Side-chain requirements of a minibinder against a C-type lectin domain

The target was a C-type lectin domain-containing protein from Boreoeutheria, represented by this sequence: RVDNLSSGVRDQPGQHGETPSLLKNTKISQVWSTWSKHAKPVACSGDWLGVRDKCFYFSDDTRNWTASKIFCSLQKAELAQIDTQEDMEFLKRYAGTDMHWIGLSRKQGDSWKWTNGTTFNDWFEIIGNGSFAFLSADGVHSSRGFIDIKWICSKPKYFL

The starting design was a minibinder of 71 residues: PRLWVDLPPHPRAELIQQLIYLVAKKRGLTRVRVYINPDGSLRVEVGSDDGSERKMREFLEDALMVWEDMQ

Computed backbone of the complex, before any changes:
């Protein structure tokens, strides 16, 4: 059996305290055997970086929001969905000083929605009056979506 | 040879400045300066090593588009 554990920025295991803390760990081998048969390994492909349950792709090129969305769709992904503080912290750190489109948009006056159609629950602030969101070093901003900046795609990790 | 535009005040002028410098980098323009005035307005100046007025005008049009996009 090979653990599908990866470390660093390429893949992130999503568990820490699940471990079999039992005798402190180890000679509950029958339990371990049962558990490992039930845990499926998950991964991200080549250029994609794993965080928790997602794979993220950071572009090197720049495009407007709509073209970025199309790129992600061709990769069977969405513009980035940021669901947790851990996701946000990783994305900000990896992005550095560059700006990146993410998967939030809104019609004028409406609530923000993720590109998969779900309503954003406002767990972080989006600055500005625009209809399309992008990640910056100091937080999430909005614009009319026409500037050429980098983008981030996300998709669920896949089962091996 | 230099050209410039003045852009109206904007509450996110510093972000607009950063975006304009990114446009300059993508276009290969190294003689670009973006100033932010105390009222939040911006002055965008550009020169071209080869003197191309067209390259400078196209860049300034992009700078205006950045400003408009951030409304």

The site combined target strand residues, including F134, H141 and S143, with loops bearing M99, I127 and the stretch from R144 to I149. In the starting binder, L15 and L19 of the first helix rested against target M99 and nearby side chains, flanked by polar contacts from binder R12 and K26. The second helix presented V66, E68, D69 and M70 to target F134 and residues S143 to I147.

All structures and binding effects described here were predicted by a model, and experiments might show otherwise. Each variant was built on and compared with the best design so far, termed the template, and its mutations were kept only if it improved on that design.

R12→Y was predicted to render the binder less potent than the starting template. From its binder loop, arginine had hydrogen-bonded to target H141 and to the backbone of I127 and S142. Tyrosine lay against I127 and H141 but made none of these bonds.

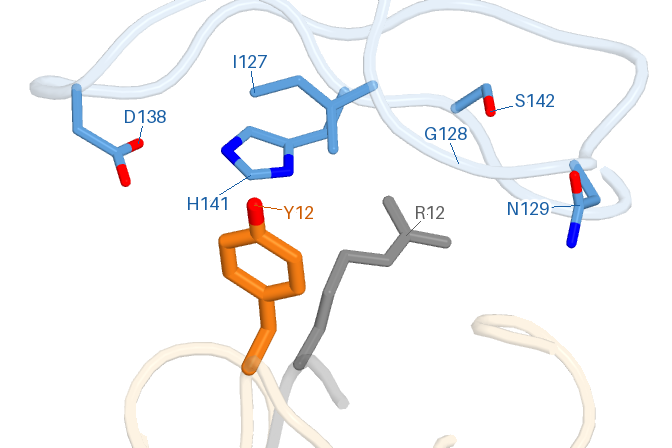
R12→Y beside target I127, H141 and S142, with the old side chain in gray, the new one in orange and target residues in blue. Dashes in these pictures mark polar contacts in a single prediction; a bond that most other predictions lack is treated as absent in the text.

R12→S likely made the binder neither tighter nor looser in the model. Serine had no lasting contact with the target, so the arginine's hydrogen bonds appeared dispensable. The cost of tyrosine therefore probably owed more to accommodating its ring than to losing those bonds.

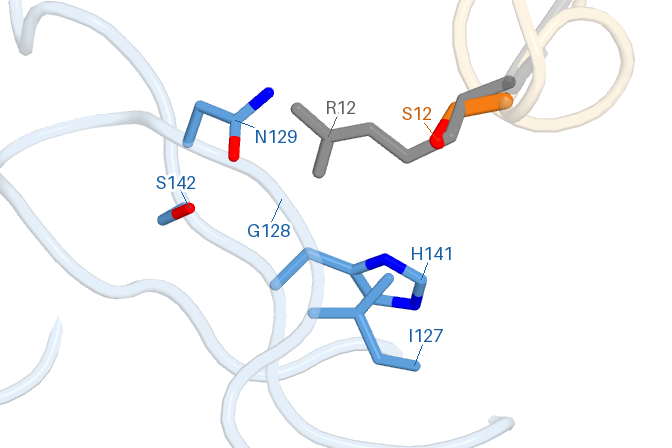
R12→S with target I127, H141 and S142.

Consider L22→F + D69→F, which greatly worsened predicted binding. Binder L22, in the first helix, had made no consistent contact, whereas D69 had hydrogen-bonded to target S143 and the backbone of R144, G145 and F146. The variant could not be placed reliably on the target. A phenyl ring would be expected to suit that polar niche poorly, although the two mutations were not separated.

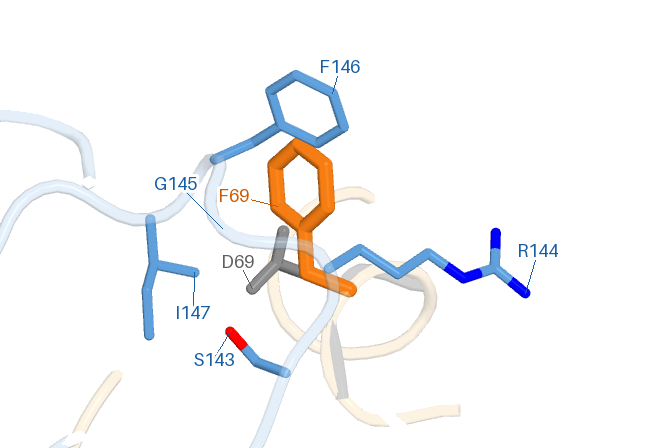
D69→F overlaid on the template's pose, with target S143 to I147.

Once R2→T + R33→V + M65→R + D69→A was introduced, the computed interaction was severely undermined, and no dependable binding arrangement emerged. Of the four original binder residues, only D69 had steadily engaged the target. Its loss was the likeliest cause, but effects from loop position 2, strand position 33 or helix position 65 could not be excluded.

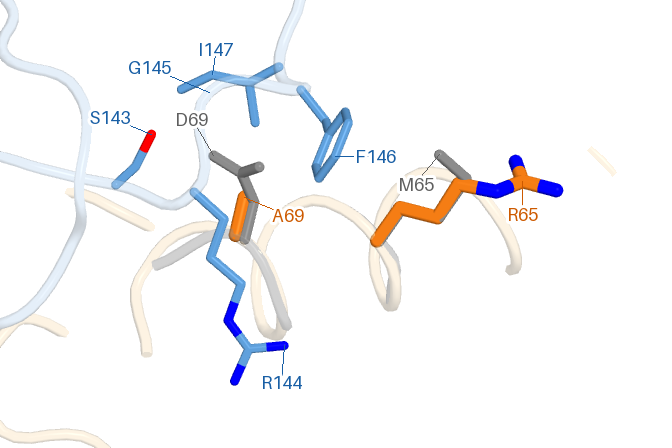
D69→A and M65→R overlaid on the template's pose, with target S143 to I147.

L15→I + Q18→R was predicted to render the binder more potent, and this variant became the template. Both mutations lay in the first helix. Isoleucine kept leucine's contacts with target M99, F134 and H141. Where glutamine had only grazed M99, arginine lay against it and formed a salt bridge with target D138. The gain came despite the loss of the hydrogen bond from binder R12 to target H141 and the salt bridge from binder K26 to target D148, and this comparison could not apportion it between the mutations.

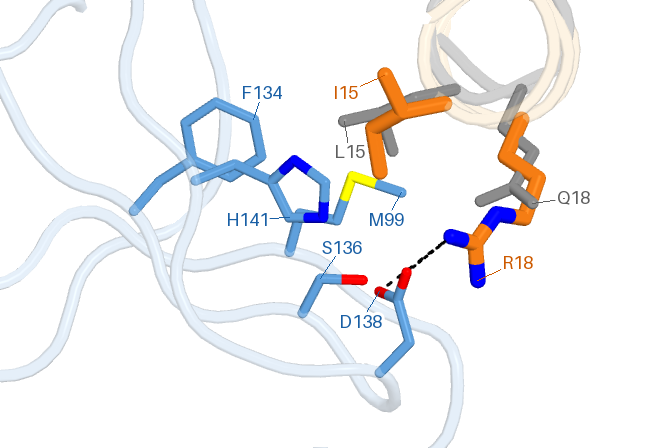
L15→I + Q18→R with target M99, F134, D138 and H141.

E68→K likely left the modelled binder neither tighter nor looser than the template. Both glutamate and lysine at this second-helix position only brushed target R144, which may explain why the charge reversal was tolerated.

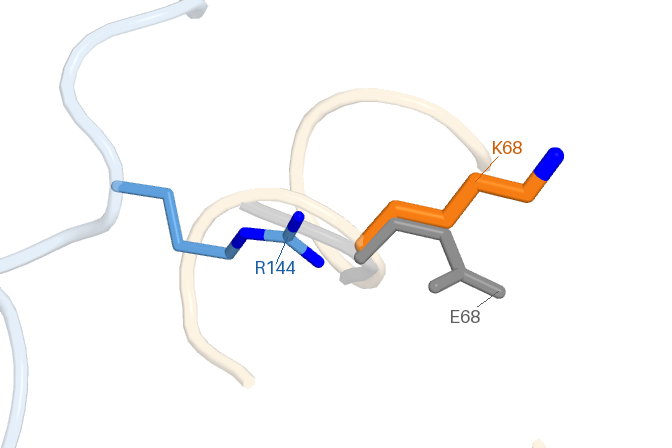
E68→K beside target R144.

Consider D69→A alone, which sharply worsened computed binding and left the binder's placement uncertain. Alanine lacks the carboxylate with which aspartate had engaged target S143 and the adjoining loop backbone. Backbone amides in such a loop can cradle a negative charge, and this arrangement appeared to anchor the second helix.

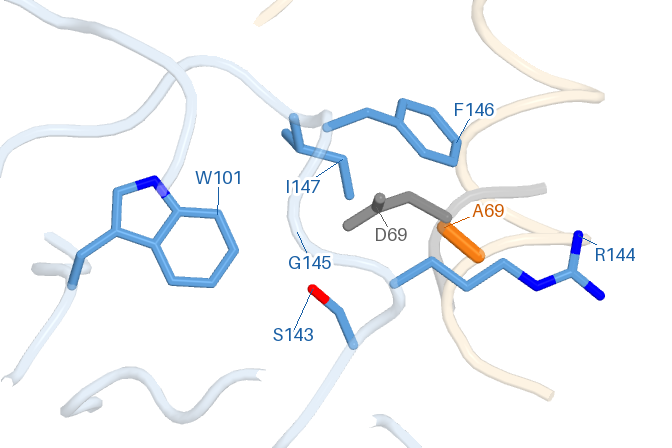
D69→A with target W101 and S143 to I147.

Once R18→Y was made, the predicted interaction was weakened. Tyrosine stayed against target M99 and hydrogen-bonded to D98 and the T97 backbone, but gave up the salt bridge to D138. Binder L22 and V66 also lost their contacts with target M99 and I147, respectively. The new hydrogen bonds, and a restored bridge from binder K26 to target D148, apparently did not compensate.

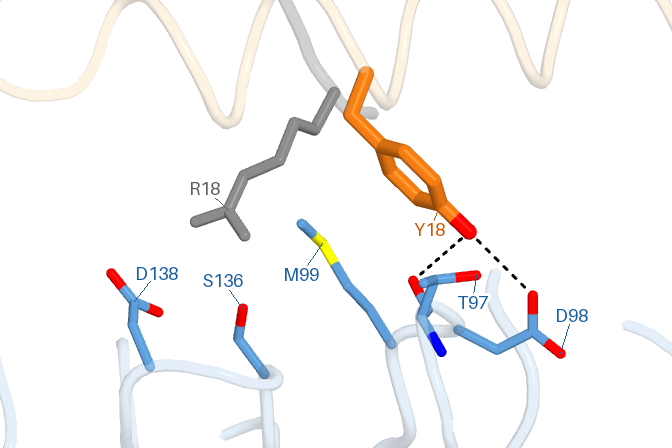
R18→Y with target T97, D98, M99 and D138.

L22→N rendered the binder more potent in the model and was carried forward. Leucine had rested on target M99, whereas asparagine only skimmed T97, D98 and M99. Farther along the helix, binder K25 gained a salt bridge to target D98 and binder K26 settled against target T62, although binder V66 lost contact with target I147. The polar residue may have helped by letting its neighbours sit more favorably.

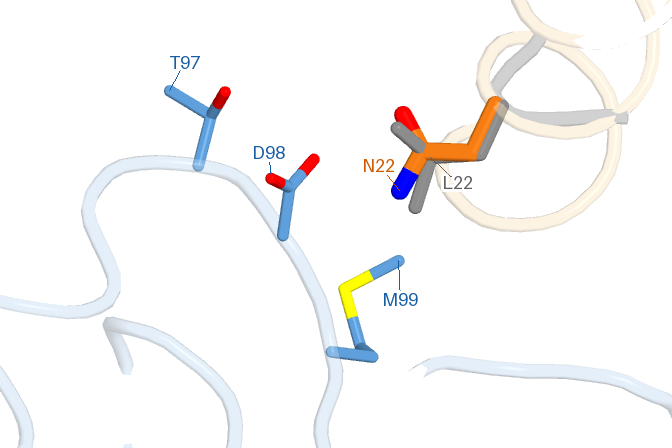
L22→N with target T97, D98 and M99.

I15→L likely made for a looser binder, according to the prediction. Both isomers touched target M99, F134 and H141, but with leucine, binder R12 regained its bond to H141 and binder K25 lost its bridge to target D98. This reversal isolated a benefit of isoleucine, perhaps because branching nearer the backbone fitted the patch better.

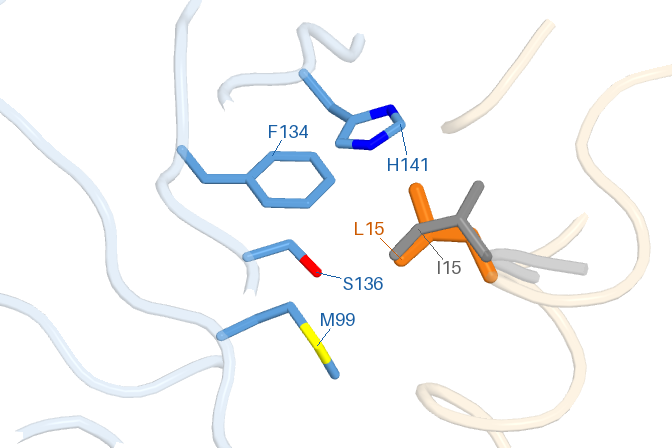
I15→L with target M99, F134 and H141.

Consider D69→S, which tended to worsen modelled binding. Serine preserved the hydrogen bond to target S143 and the backbone pairing with R144, but lost the bonds to the backbone of G145, F146 and I147. Binder K26 also no longer lay against target T62. A short, neutral hydroxyl seemed to replace only part of the carboxylate's function.

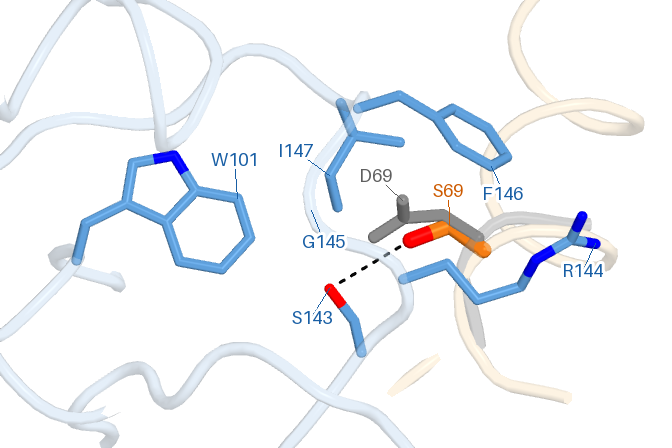
D69→S with target W101 and S143 to I147.

Once I15→W + N22→H + M65→Y + D69→I was introduced, the predicted interaction was heavily undermined, with no trustworthy bound structure. Isoleucine could not supply the side-chain hydrogen bonds of binder D69, and tryptophan may have crowded the patch occupied by I15. Binder M65 had lain against target F146 and binder N22 near target M99, so any of the four could have contributed.

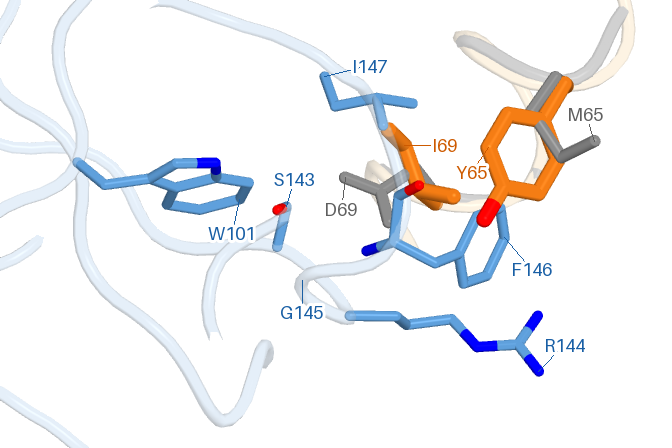
D69→I and M65→Y overlaid on the template's pose, with target W101 and S143 to I147.

I15→L + R18→Q + N22→L + R33→V was computed to render the binder less potent than the template. It restored the original first helix, while strand position 33 remained out of contact. The salt bridges from binder R18 and K25 to target D138 and D98 disappeared, and the starting links from binder R12 and K26 to target H141 and D148 returned. The result agreed with the single mutations at positions 15 and 22.

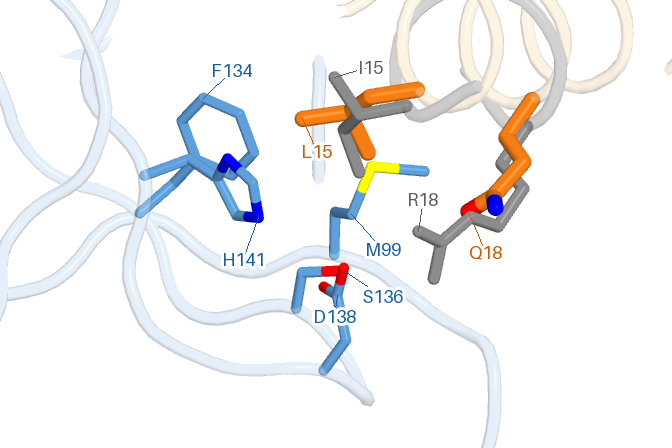
I15→L and R18→Q with target M99, F134, D138 and H141.

R12→N + L19→E + N22→D + E68→R likely made a far looser binder in the model, which found no reliable placement for it. Binder L19 had covered target M99 and I147, a nonpolar surface where burying glutamate should be costly. The mutations also replaced binder R12, which had bonded to the target backbone, and E68, which in this template formed a salt bridge with target R144, while adding an acid near target D98. No single cause could be assigned.

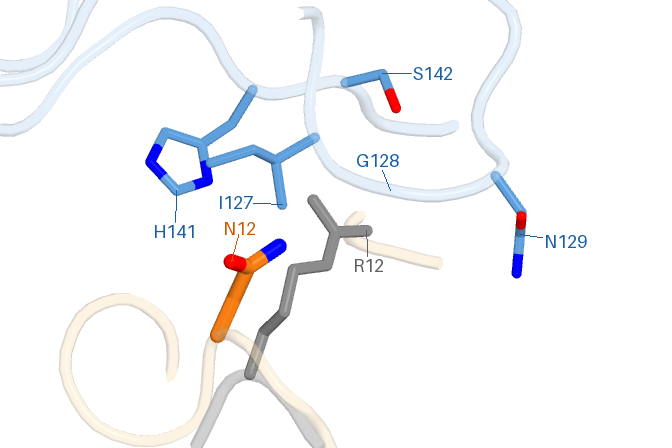
R12→N with target I127, H141 and S142.

Consider R12→Q + E14→P + Q17→R + L64→K, which improved predicted binding and became the template. Glutamine remained against target I127 and exchanged arginine's bonds to the target backbone for one to H141. Binder M70 gained contact with target S143, while binder K26 ceased to rest against target T62. Positions 14, 17 and 64 had no persistent target contact before or after. Proline near the start of the first helix may have steadied it, but the benefit could be credited only to the set.

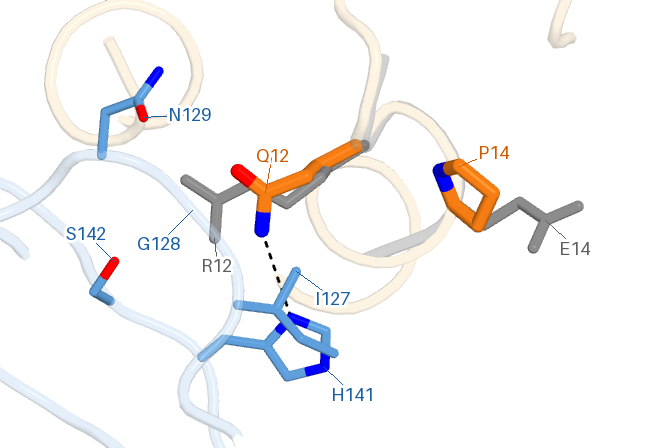
R12→Q and E14→P with target I127, H141 and S142.

Once R18→Q was made, the computed interaction was preserved at about the level of the template, which kept R18. Glutamine lost the hydrogen bond to target S136 and the salt bridge to D138 but lay against M99, and binder N22 gained a bond to the backbone of target T97. The bridge thus seemed replaceable here, suggesting that its loss was not the whole reason tyrosine had fared poorly.

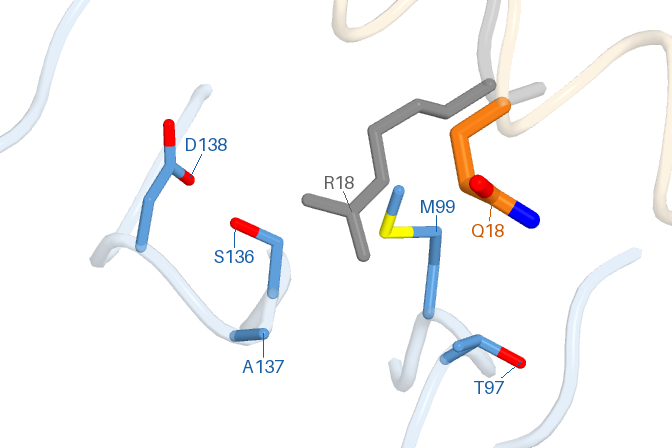
R18→Q with target T97, M99, S136 and D138.

K25→R + D69→Q was predicted to render the binder less potent. Binder K25 had no stable contact in this template, and arginine added a salt bridge to target D98. Glutamine at position 69 kept the bonds to the backbone of target R144, G145 and F146 but lost that to S143. Its extra length and missing charge plausibly outweighed the new bridge, although neither mutation was examined alone.

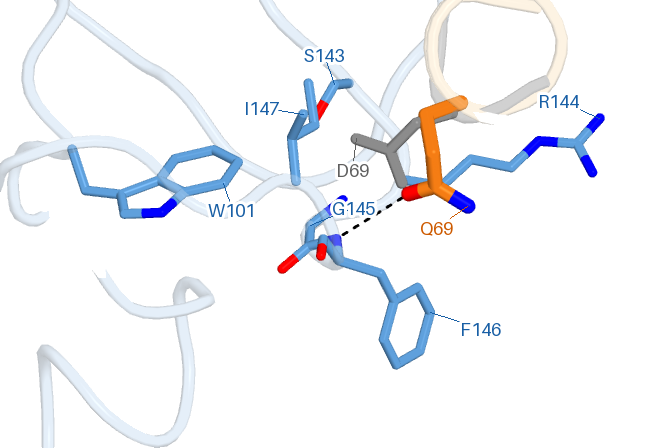
D69→Q with target W101 and S143 to I147.

D69→A, applied to this later template, likely made a much looser binder in the model. Alanine retained the backbone pairing with target R144 and contact with F146, which binder M65 now also touched. The hydrogen bonds to target S143, G145 and F146 were gone, supporting the inference that anchoring depended on the aspartate side chain.

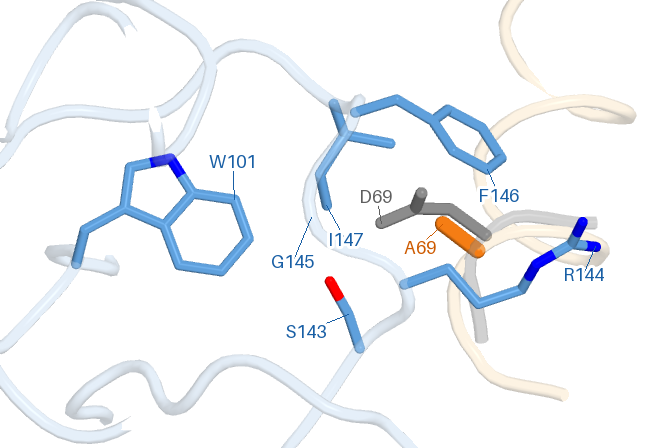
D69→A beside target W101 and S143 to I147.

Consider P1→M + Q12→R + N22→L + E68→R, which tended to worsen predicted binding. Binder position 1 stayed out of contact, and R12 bonded to the backbone of target I127 and S142 in place of H141. Binder L22 lay on target M99 again, while position 68 lost its backbone hydrogen bond to target R144. The earlier advantage of asparagine made N22→L a plausible contributor, without excluding the others.

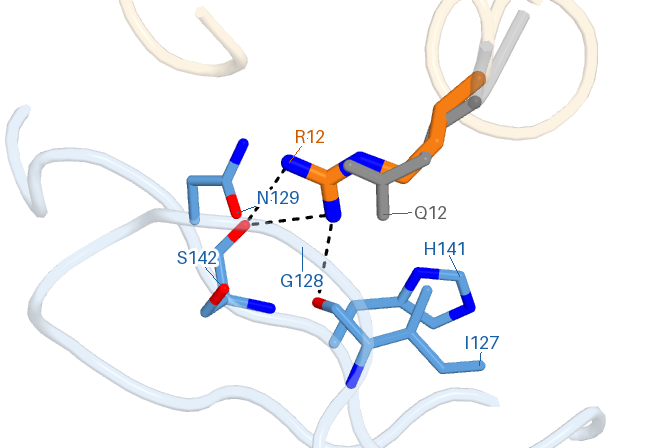
Q12→R with target I127, H141 and S142.

The best design overall carried R12→Q + E14→P + L15→I + Q17→R + Q18→R + L22→N + L64→K. Its interface was modelled with confidence, and it was predicted to bind far better than the starting design. Its sequence was: PRLWVDLPPHPQAPIIRRLIYNVAKKRGLTRVRVYINPDGSLRVEVGSDDGSERKMREFLEDAKMVWEDMQ

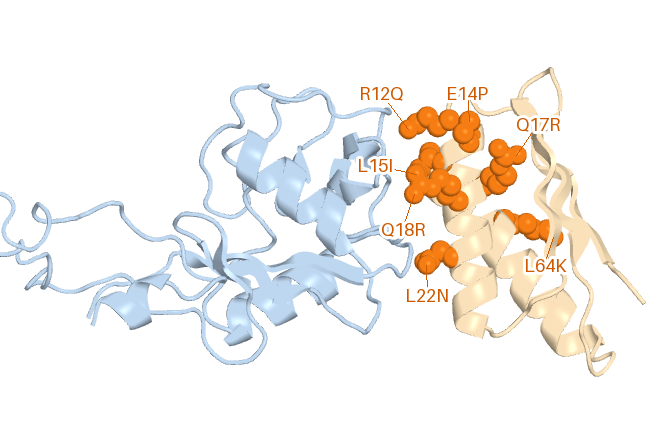
The final complex, with the target in pale blue, the binder in pale orange and side chains that differ from the start as orange spheres.

Above all, the predictions favored aspartate at binder position 69, where a short, charged side chain could bond to both target S143 and the following loop backbone. Every variant that replaced it fared worse, with milder losses in those carrying serine or glutamine than in those carrying nonpolar residues. The preferred designs also covered target M99, F134 and I147 with nonpolar side chains: isoleucine in preference to leucine at binder position 15, together with L19 and M70, although these two were never varied alone.

Around this core, the predictions favored polar binder residues. Asparagine was preferred to leucine at position 22, and arginine or glutamine served at 18. Position 12 accepted arginine, serine or, alongside other mutations, glutamine. Binder K26 supplied polar links to target T62 and D148, while position 68, which bonded to target R144 through its backbone, tolerated lysine. The predictions argued against tyrosine at 12 or 18, more tentatively against an acid at 19, and most firmly against giving up D69.